Substitutions in a minibinder against a bacterial Activator of Hsp90 ATPase homologue

The target is a bacterial Activator of Hsp90 ATPase homologue 1/2-like C-terminal domain-containing protein.

Target sequence: MSSHAITVRKLLHASRDEVFDAWLDAEGLCAWMLPGTMKHCDAMLEPRVGGRFHIFMRSSRIEYAHSGEYRVLDRPSKLVFTWQSSYMNQQETLVTVDLFDRDGLCELVLTHERVPSELAPKGVSIGWRQMLDKLDASLQAPGANAIVQPRA

Starting binder sequence: GLTPEEKMKKLASELKEIILEMLKEGKSKKEILDFLWEAFNELGEEAYLLASANGGYNLKEFTKLMGVAVDFFGEMEAKILAN

Here is the predicted structure of the unmutated complex.
Amino acid sequence: MSSHAITVRKLLHASRDEVFDAWLDAEGLCAWMLPGTMKHCDAMLEPRVGGRFHIFMRSSRIEYAHSGEYRVLDRPSKLVFTWQSSYMNQQETLVTVDLFDRDGLCELVLTHERVPSELAPKGVSIGWRQMLDKLDASLQAPGANAIVQPRA
Amino acid sequence: GLTPEEKMKKLASELKEIILEMLKEGKSKKEILDFLWEAFNELGEEAYLLASANGGYNLKEFTKLMGVAVDFFGEMEAKILAN
Repeated sequence: MSSHAITVRKLLHASRDEVFDAWLDAEGLCAWMLPGTMKHCDAMLEPRVGGRFHIFMRSSRIEYAHSGEYRVLDRPSKLVFTWQSSYMNQQETLVTVDLFDRDGLCELVLTHERVPSELAPKGVSIGWRQMLDKLDASLQAPGANAIVQPRA
Repeated sequence: GLTPEEKMKKLASELKEIILEMLKEGKSKKEILDFLWEAFNELGEEAYLLASANGGYNLKEFTKLMGVAVDFFGEMEAKILAN
């Protein structure tokens, strides 16, 4: 069985501290770690090395279950955790999040390893890109999100 | 009726037509990409439901059906970014 590694990069409009902490905030995590059709998220985190997390994502029609174990929590620069999901037959994968300061903003580099080739690594990359876009949005103006529509 | 794969391709085709119309109407790249993300997620949800229809989730079936969603996403993203 072959496996893949994928890398996603994004410049986030928040500090490394804010970005790092967002990964470990169970209540806040449900604002951004949701694919677009999901309406509800429950997250239970033990945010320590060797601790586990469980994230349930639900739409009106389906539920995904994700879980893993924190391997490295090096605030504010690095998180490493295992990741497995009900849709992967619980195969264990590995996510590394590296955070770099860029003049007060945060460059996030996510590497997801051991992705089963059956899951088409491009699809996994697409999902992470969507969630990271939501993370950026949630950190910029969570209580006063602008309603102004972008113009071309 | 339609096979699960045919159902996925039909849904992907309908979503493609919407994107092509948005491009023709001159919608912004951001607006069309936002729709593309929602369309991809809808296809993924449908793939999961179809792969679960016979008494339980089937990874092989999901992977096959999800291939339709990934191909749709790649094709449409390329068109949007080239426009």

All structures and binding outcomes here are computed predictions, and none has been checked by experiment.

1. Is E46A a gain or a loss for binding, compared with the starting design? Prediction: seemingly a loss. Glu46, on the binder's second helix, forms a salt bridge with the target's Arg61. Alanine has neither the charge nor the reach for that pairing, and the design has no reliable bound arrangement. The missing bridge is a possible cause, though only an inferred one. The starting design remains the incumbent, the best so far.

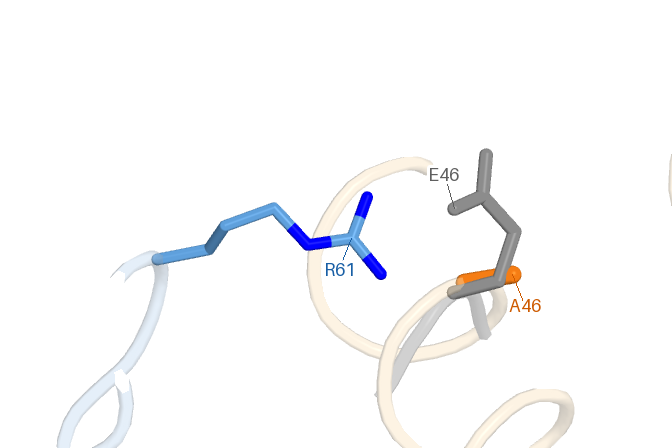
E46A overlaid on the earlier pose beside target Arg61, with the old side chain gray, the new one orange and the target's residues blue. The close-ups each come from a single predicted structure, whose polar contacts are dashed; a bond that most other predictions lack is treated as absent in the text.

2. Does the E45F design outperform the incumbent at binding? Prediction: no, it underperforms. Glu45, also on the binder's second helix, hydrogen-bonds to target Ser59, rests against Arg61 and Ile62, and pairs its charge with Arg61. Phenylalanine can supply neither polar interaction, which may be why this design cannot be placed on the target with confidence.

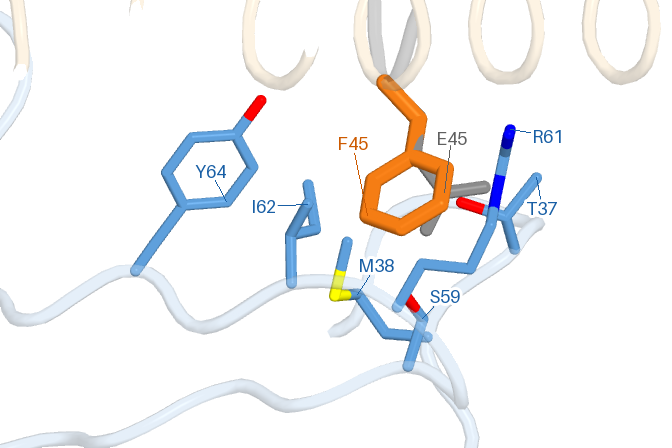
E45F overlaid on the earlier pose, near target Ser59, Arg61 and Ile62.

3. Can Y48K be regarded as beneficial for engaging the target? Prediction: no, it is detrimental. The ring of binder Tyr48 extends from the second helix to lie against target Ile62, Tyr64 and Tyr87. With lysine, no dependable complex emerges. A flexible, charged side chain is probably a poor replacement for a broad ring on this hydrophobic and aromatic patch.

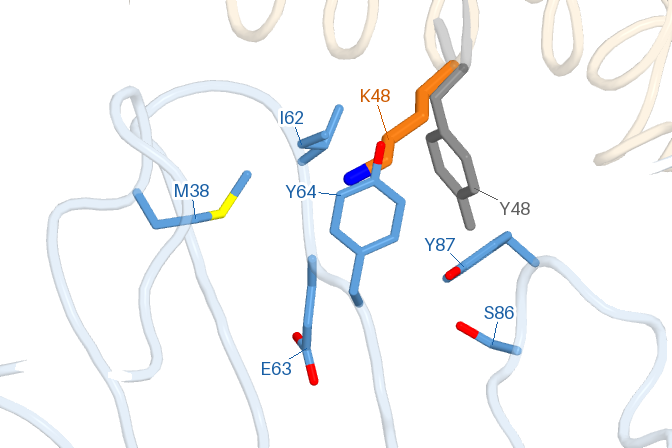
Y48K overlaid on the earlier pose, near target Ile62, Tyr64 and Tyr87.

4. Would you call F73W a gain or a loss for binding? Prediction: seemingly neither, a wash. Phe73, on the binder's third helix, leans on target Ile126, and tryptophan does the same. Either aromatic side chain appears able to cover this hydrophobic residue, and the larger one finds no additional partner. The incumbent keeps Phe73.

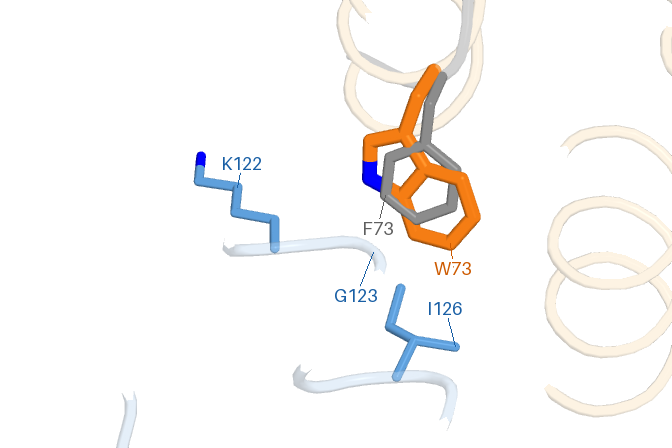
F73W with the old binder overlaid on the new pose, near target Lys122, Gly123 and Ile126.

5. Does the G74Y design bind better than the incumbent? Prediction: no, it underperforms. Gly74, on the binder's third helix, has no persistent contact with the target, and tyrosine there leaves the binding mode uncertain. No lost glycine contact explains this, although a bulky ring might crowd its neighbours where there was no side chain before.

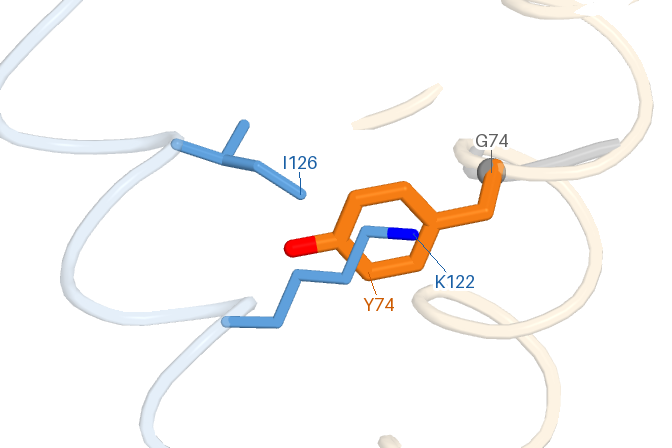
G74Y overlaid on the earlier pose, near target Lys122 and Ile126.

6. Is L59P beneficial for engagement of the target? Prediction: no, it is detrimental. Leu59, early in the binder's third helix, touches target Asn89, while the proline design finds no convincing position on the target. Proline shortens the hydrophobic reach and constrains the backbone, and either effect could contribute.

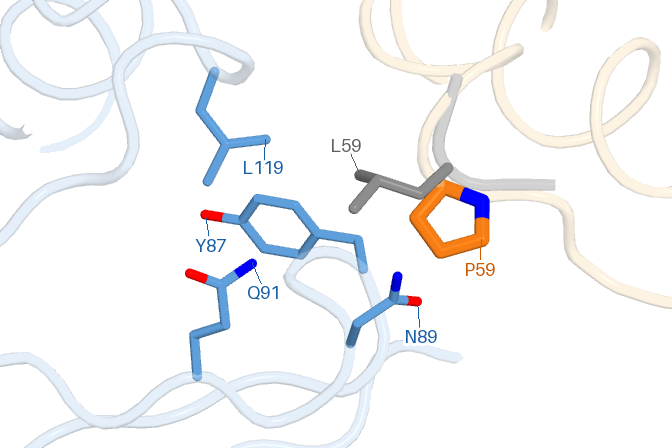
L59P overlaid on the earlier pose, near target Tyr87, Asn89 and Leu119.

7. In your view, is V70L a gain or a loss for binding? Prediction: apparently a loss. Binder Val70, on the third helix, sits against Lys122 in a target helix. Leucine is similarly hydrophobic, yet the complex can no longer be modelled reliably. This suggests limited room for a longer side chain where the helices meet.

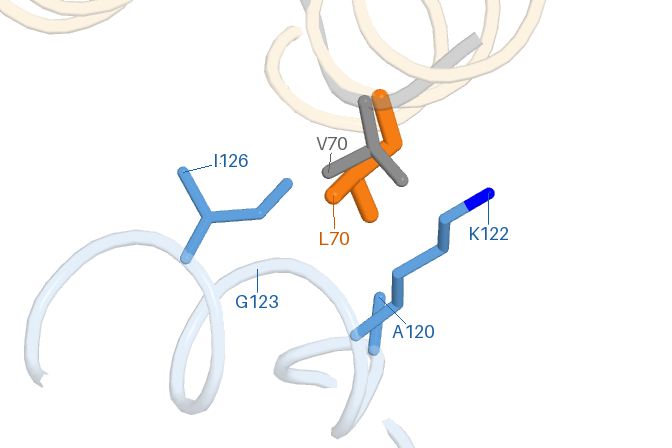
V70L overlaid on the earlier pose, near target Lys122, Gly123 and Ile126.

8. Does the V70H design outperform the incumbent at binding? Prediction: no, it falls behind. Histidine replaces the binder's compact valine beside target Lys122 with a polar ring, and again no trustworthy bound structure results. Leucine and histidine differ in chemistry but are both larger than valine, so size is a plausible shared problem.

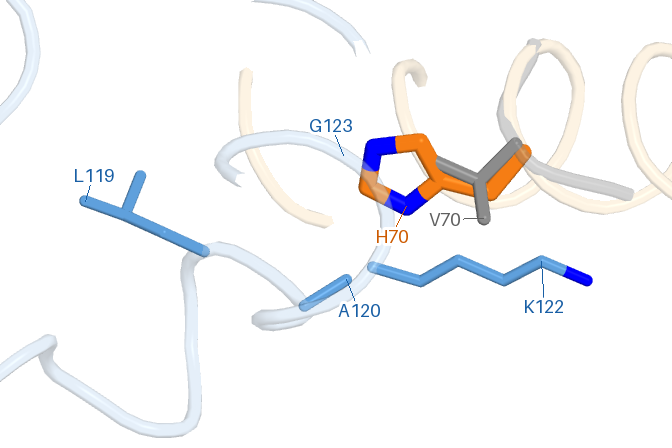
V70H overlaid on the earlier pose, near target Ala120, Lys122 and Gly123.

9. Can E77Y be considered helpful for engaging the target? Prediction: no, it is detrimental. Glu77, late in the binder's third helix, makes a salt bridge with target Arg129. The tyrosine design has no well-defined placement, possibly because a neutral ring leaves that arginine without its acidic partner.

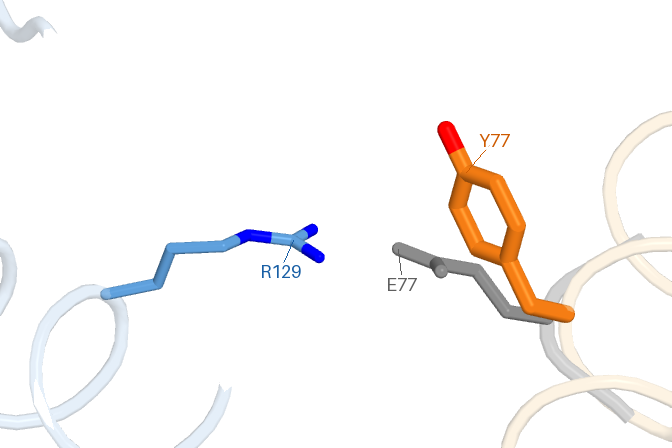
E77Y overlaid on the earlier pose, beside target Arg129.

10. Is L59H a gain or a loss for binding? Prediction: seemingly a loss. Binder Leu59 offers a nonpolar surface to target Asn89. Histidine could in principle hydrogen-bond to an asparagine, but the modelled complex is too uncertain to assign it any contact. The site may prefer leucine's shape and hydrophobicity to a flat, polar ring.

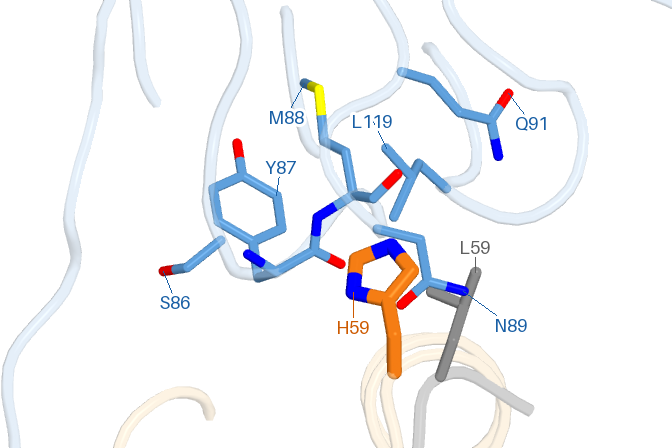
L59H overlaid on the earlier pose, near target Tyr87, Met88, Asn89 and Leu119.

11. Does the W37D design outperform the incumbent at binding? Prediction: yes, by a wide margin. Trp37, on the binder's second helix, lies against target Ile126 and Gln130. Aspartate gives up Ile126 but stays against Gln130, adding a backbone hydrogen bond with it and a salt bridge to target Arg129. This polar stretch of target helix seems better matched by a small acid than by a large ring, even with the like charge of target Asp133 nearby. W37D is carried forward in the new incumbent.

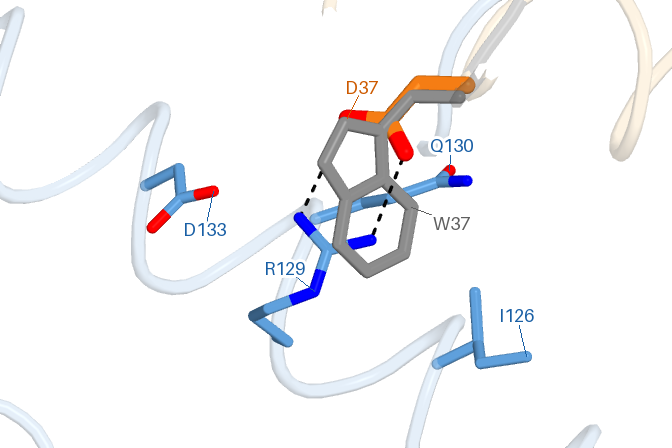
W37D with target Ile126, Arg129, Gln130 and Asp133.

12. Can N41F be regarded as beneficial for engaging the target? Prediction: no, it is detrimental. Asn41, on the binder's second helix, touches target Pro35 and Gly36 and hydrogen-bonds to Gln130. Phenylalanine keeps those loop contacts and spreads onto target Gly127 and Gln130, but cannot make the hydrogen bond. The broader contact apparently does not make up for losing a small, well-fitted amide.

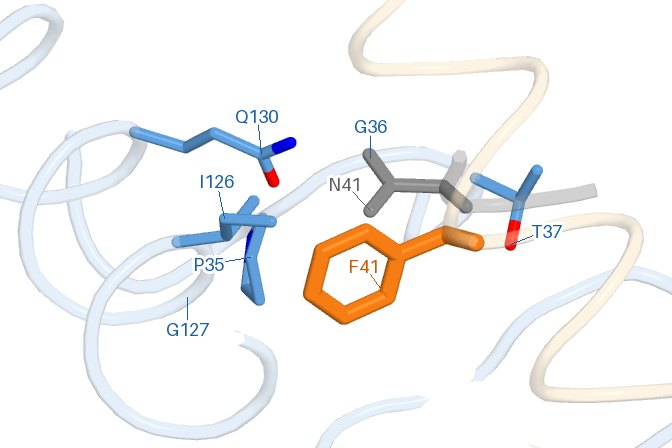
N41F with target Pro35, Gly36, Gly127 and Gln130.

13. Would you judge T63A a gain or a loss for binding? Prediction: seemingly a gain. Thr63, on the binder's third helix, contacts target Glu118 and hydrogen-bonds to its backbone. Alanine forfeits that bond but touches both Glu118 and Leu119, while binder Leu59 gains contact with target Pro116 and Glu118. The smaller side chain may let the helix settle more snugly here. T63A joins W37D in the incumbent.

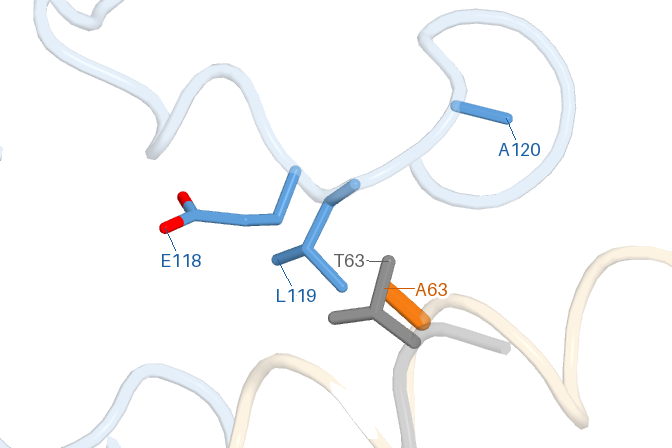
T63A with target Glu118, Leu119 and Ala120.

14. Does the L59V design bind better than this incumbent? Prediction: no, it underperforms. Binder Leu59 now spans target Asn89, Pro116, Glu118 and Leu119, whereas valine meets only Met88 and Asn89. Elsewhere, binder Glu42 loses its backbone hydrogen bond with target Arg61, and binder Glu45 and Tyr57 part from target Met38 and Asn89, respectively. Valine is probably too short to fill the site, so hydrophobicity alone seems insufficient.

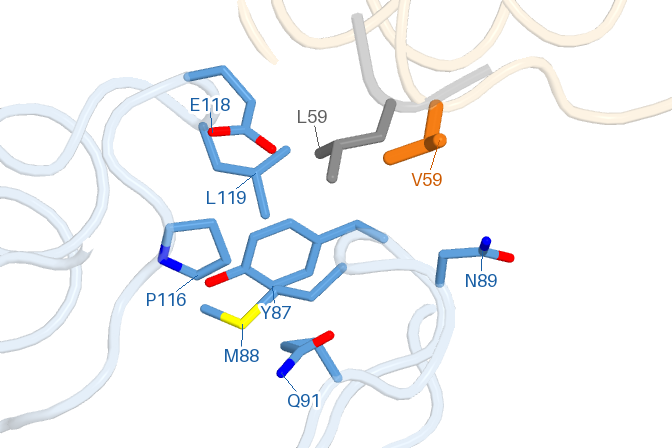
L59V with target Met88, Asn89, Pro116, Glu118 and Leu119.

15. Is L59P beneficial for engagement with Asp37 and Ala63 in the binder? Prediction: no, it is strongly detrimental. Proline retains target Asn89 but loses leucine's contacts with Pro116, Glu118 and Leu119. Binder Tyr57 also separates from target Asn89, and binder Phe62 from target Leu119. Short reach combined with a constrained backbone could explain why the drop is steeper than with valine.

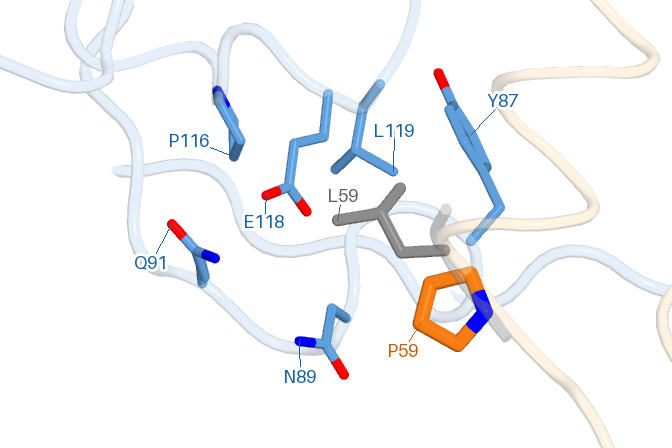
L59P with target Asn89, Pro116, Glu118 and Leu119.

16. Is E42L a gain or a loss for binding? Prediction: seemingly neither. Glu42, on the binder's second helix, has a backbone hydrogen bond with target Arg61, while leucine rests on target Thr37 instead. The exchange may be roughly even, or neither contact may matter much. The incumbent keeps Glu42.

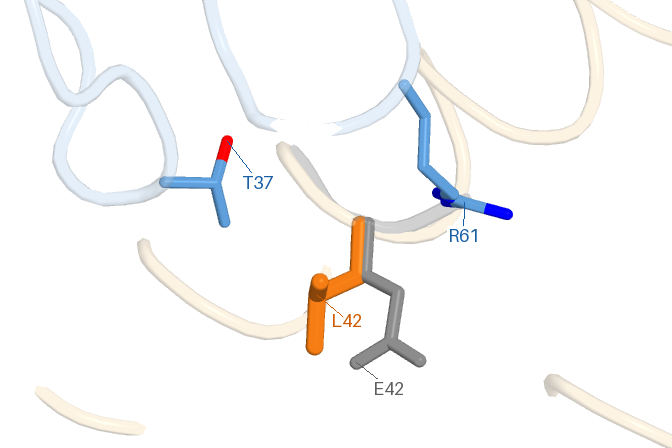
E42L with target Thr37 and Arg61.

17. Does the N41H design outperform the incumbent at binding? Prediction: no, it underperforms. Binder Asn41 touches target Pro35 and Thr37 and hydrogen-bonds to Gln130. Histidine keeps Pro35 and the hydrogen bond, but leans on Gln130 in place of Thr37. Binder Asp37 loses both its bridge to target Arg129 and its backbone hydrogen bond with Gln130, and binder Glu45 leaves target Met38. Binder Glu77 picks up a bridge to Arg129, apparently without compensating. As with phenylalanine, a ring may be too bulky here, even one that can hydrogen-bond.

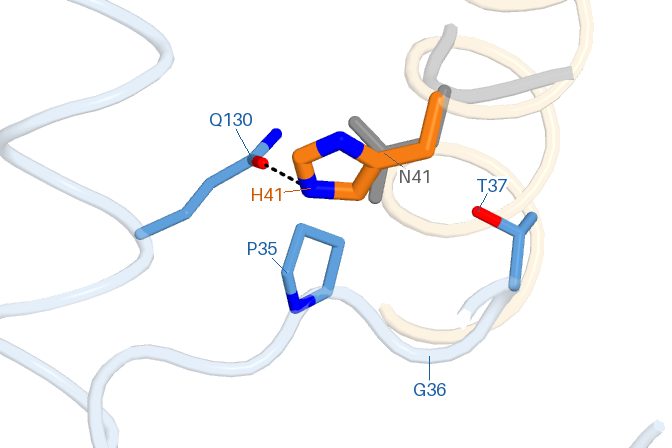
N41H with target Pro35, Gly36, Thr37 and Gln130.

18. Can A63H be regarded as beneficial for engaging the target? Prediction: no, it is detrimental. Histidine preserves the contacts of binder Ala63 with target Glu118 and Leu119 and adds a hydrogen bond to the Glu118 backbone. However, binder Leu59 loses target Pro116, binder Glu45 loses target Met38, and binder Glu42 loses its backbone hydrogen bond with target Arg61. Threonine and histidine both bond to Glu118 and both trail alanine, suggesting that small size matters more than this bond.

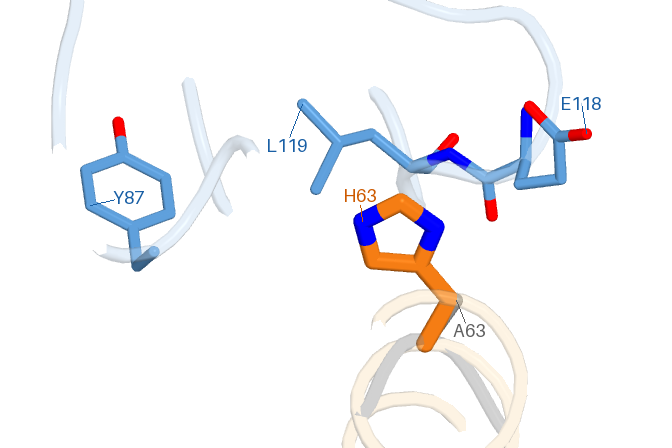
A63H with target Tyr87, Glu118 and Leu119.

19. Would you call E46K a gain or a loss for binding? Prediction: seemingly a wash. The salt bridge from binder Glu46 to target Arg61 disappears, and lysine finds no lasting partner. The backbone hydrogen bond between binder Glu42 and Arg61 also goes, as does the contact of binder Glu45 with target Met38. These losses do not explain the unchanged outcome. Since E46A hurts the starting design, either the improved interface can spare the bridge or a long side chain offers something alanine lacks. The incumbent keeps Glu46.

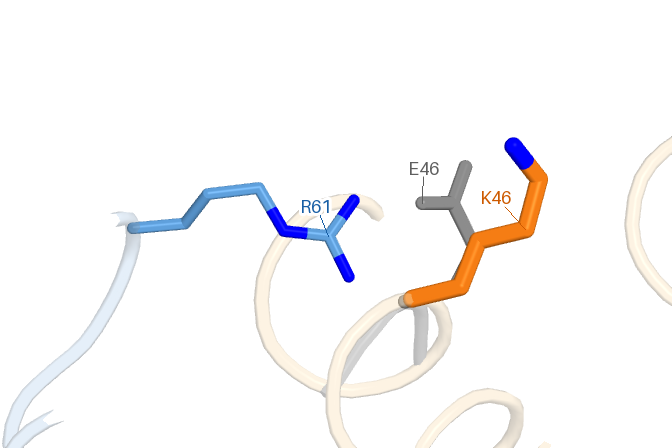
E46K with target Arg61.

The best design overall carries W37D and T63A. It has a confidently modelled interface and is predicted to bind far better than the starting design.

Final binder sequence: GLTPEEKMKKLASELKEIILEMLKEGKSKKEILDFLDEAFNELGEEAYLLASANGGYNLKEFAKLMGVAVDFFGEMEAKILAN

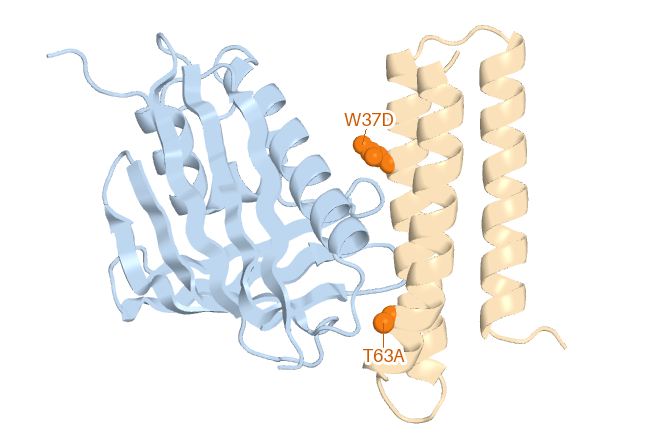
The whole final complex, with the target pale blue, the binder pale orange and the substituted side chains, Asp37 and Ala63, as orange spheres.

On the binder's second helix, the predictions favor a small acid at position 37, facing target Arg129 and Gln130, and a compact amide at 41, between target Pro35 and Gln130. They favor glutamate at 45 for target Ser59 and Arg61, and tyrosine at 48 for the patch formed by target Ile62, Tyr64 and Tyr87. In the improved design, position 42 tolerates leucine and 46 tolerates lysine. Binder Leu49, Tyr57 and Phe62 also line the interface, but their preferences are untested.

On the third helix, the predictions favor closely fitted nonpolar side chains: leucine at 59 to reach from target Asn89 to Pro116 and Leu119, alanine at 63 beside target Glu118, valine at 70 against target Lys122, and phenylalanine or tryptophan at 73 over target Ile126.

The predictions argue against rings at binder positions 37, 41 and 45, lysine at 48, proline, valine or histidine at 59, and added bulk at 63, 70 or 74. Alanine at 46 and tyrosine at 77 are also disfavored, at least in the starting design. An added contact or hydrogen bond is best judged together with what happens to the rest of the interface.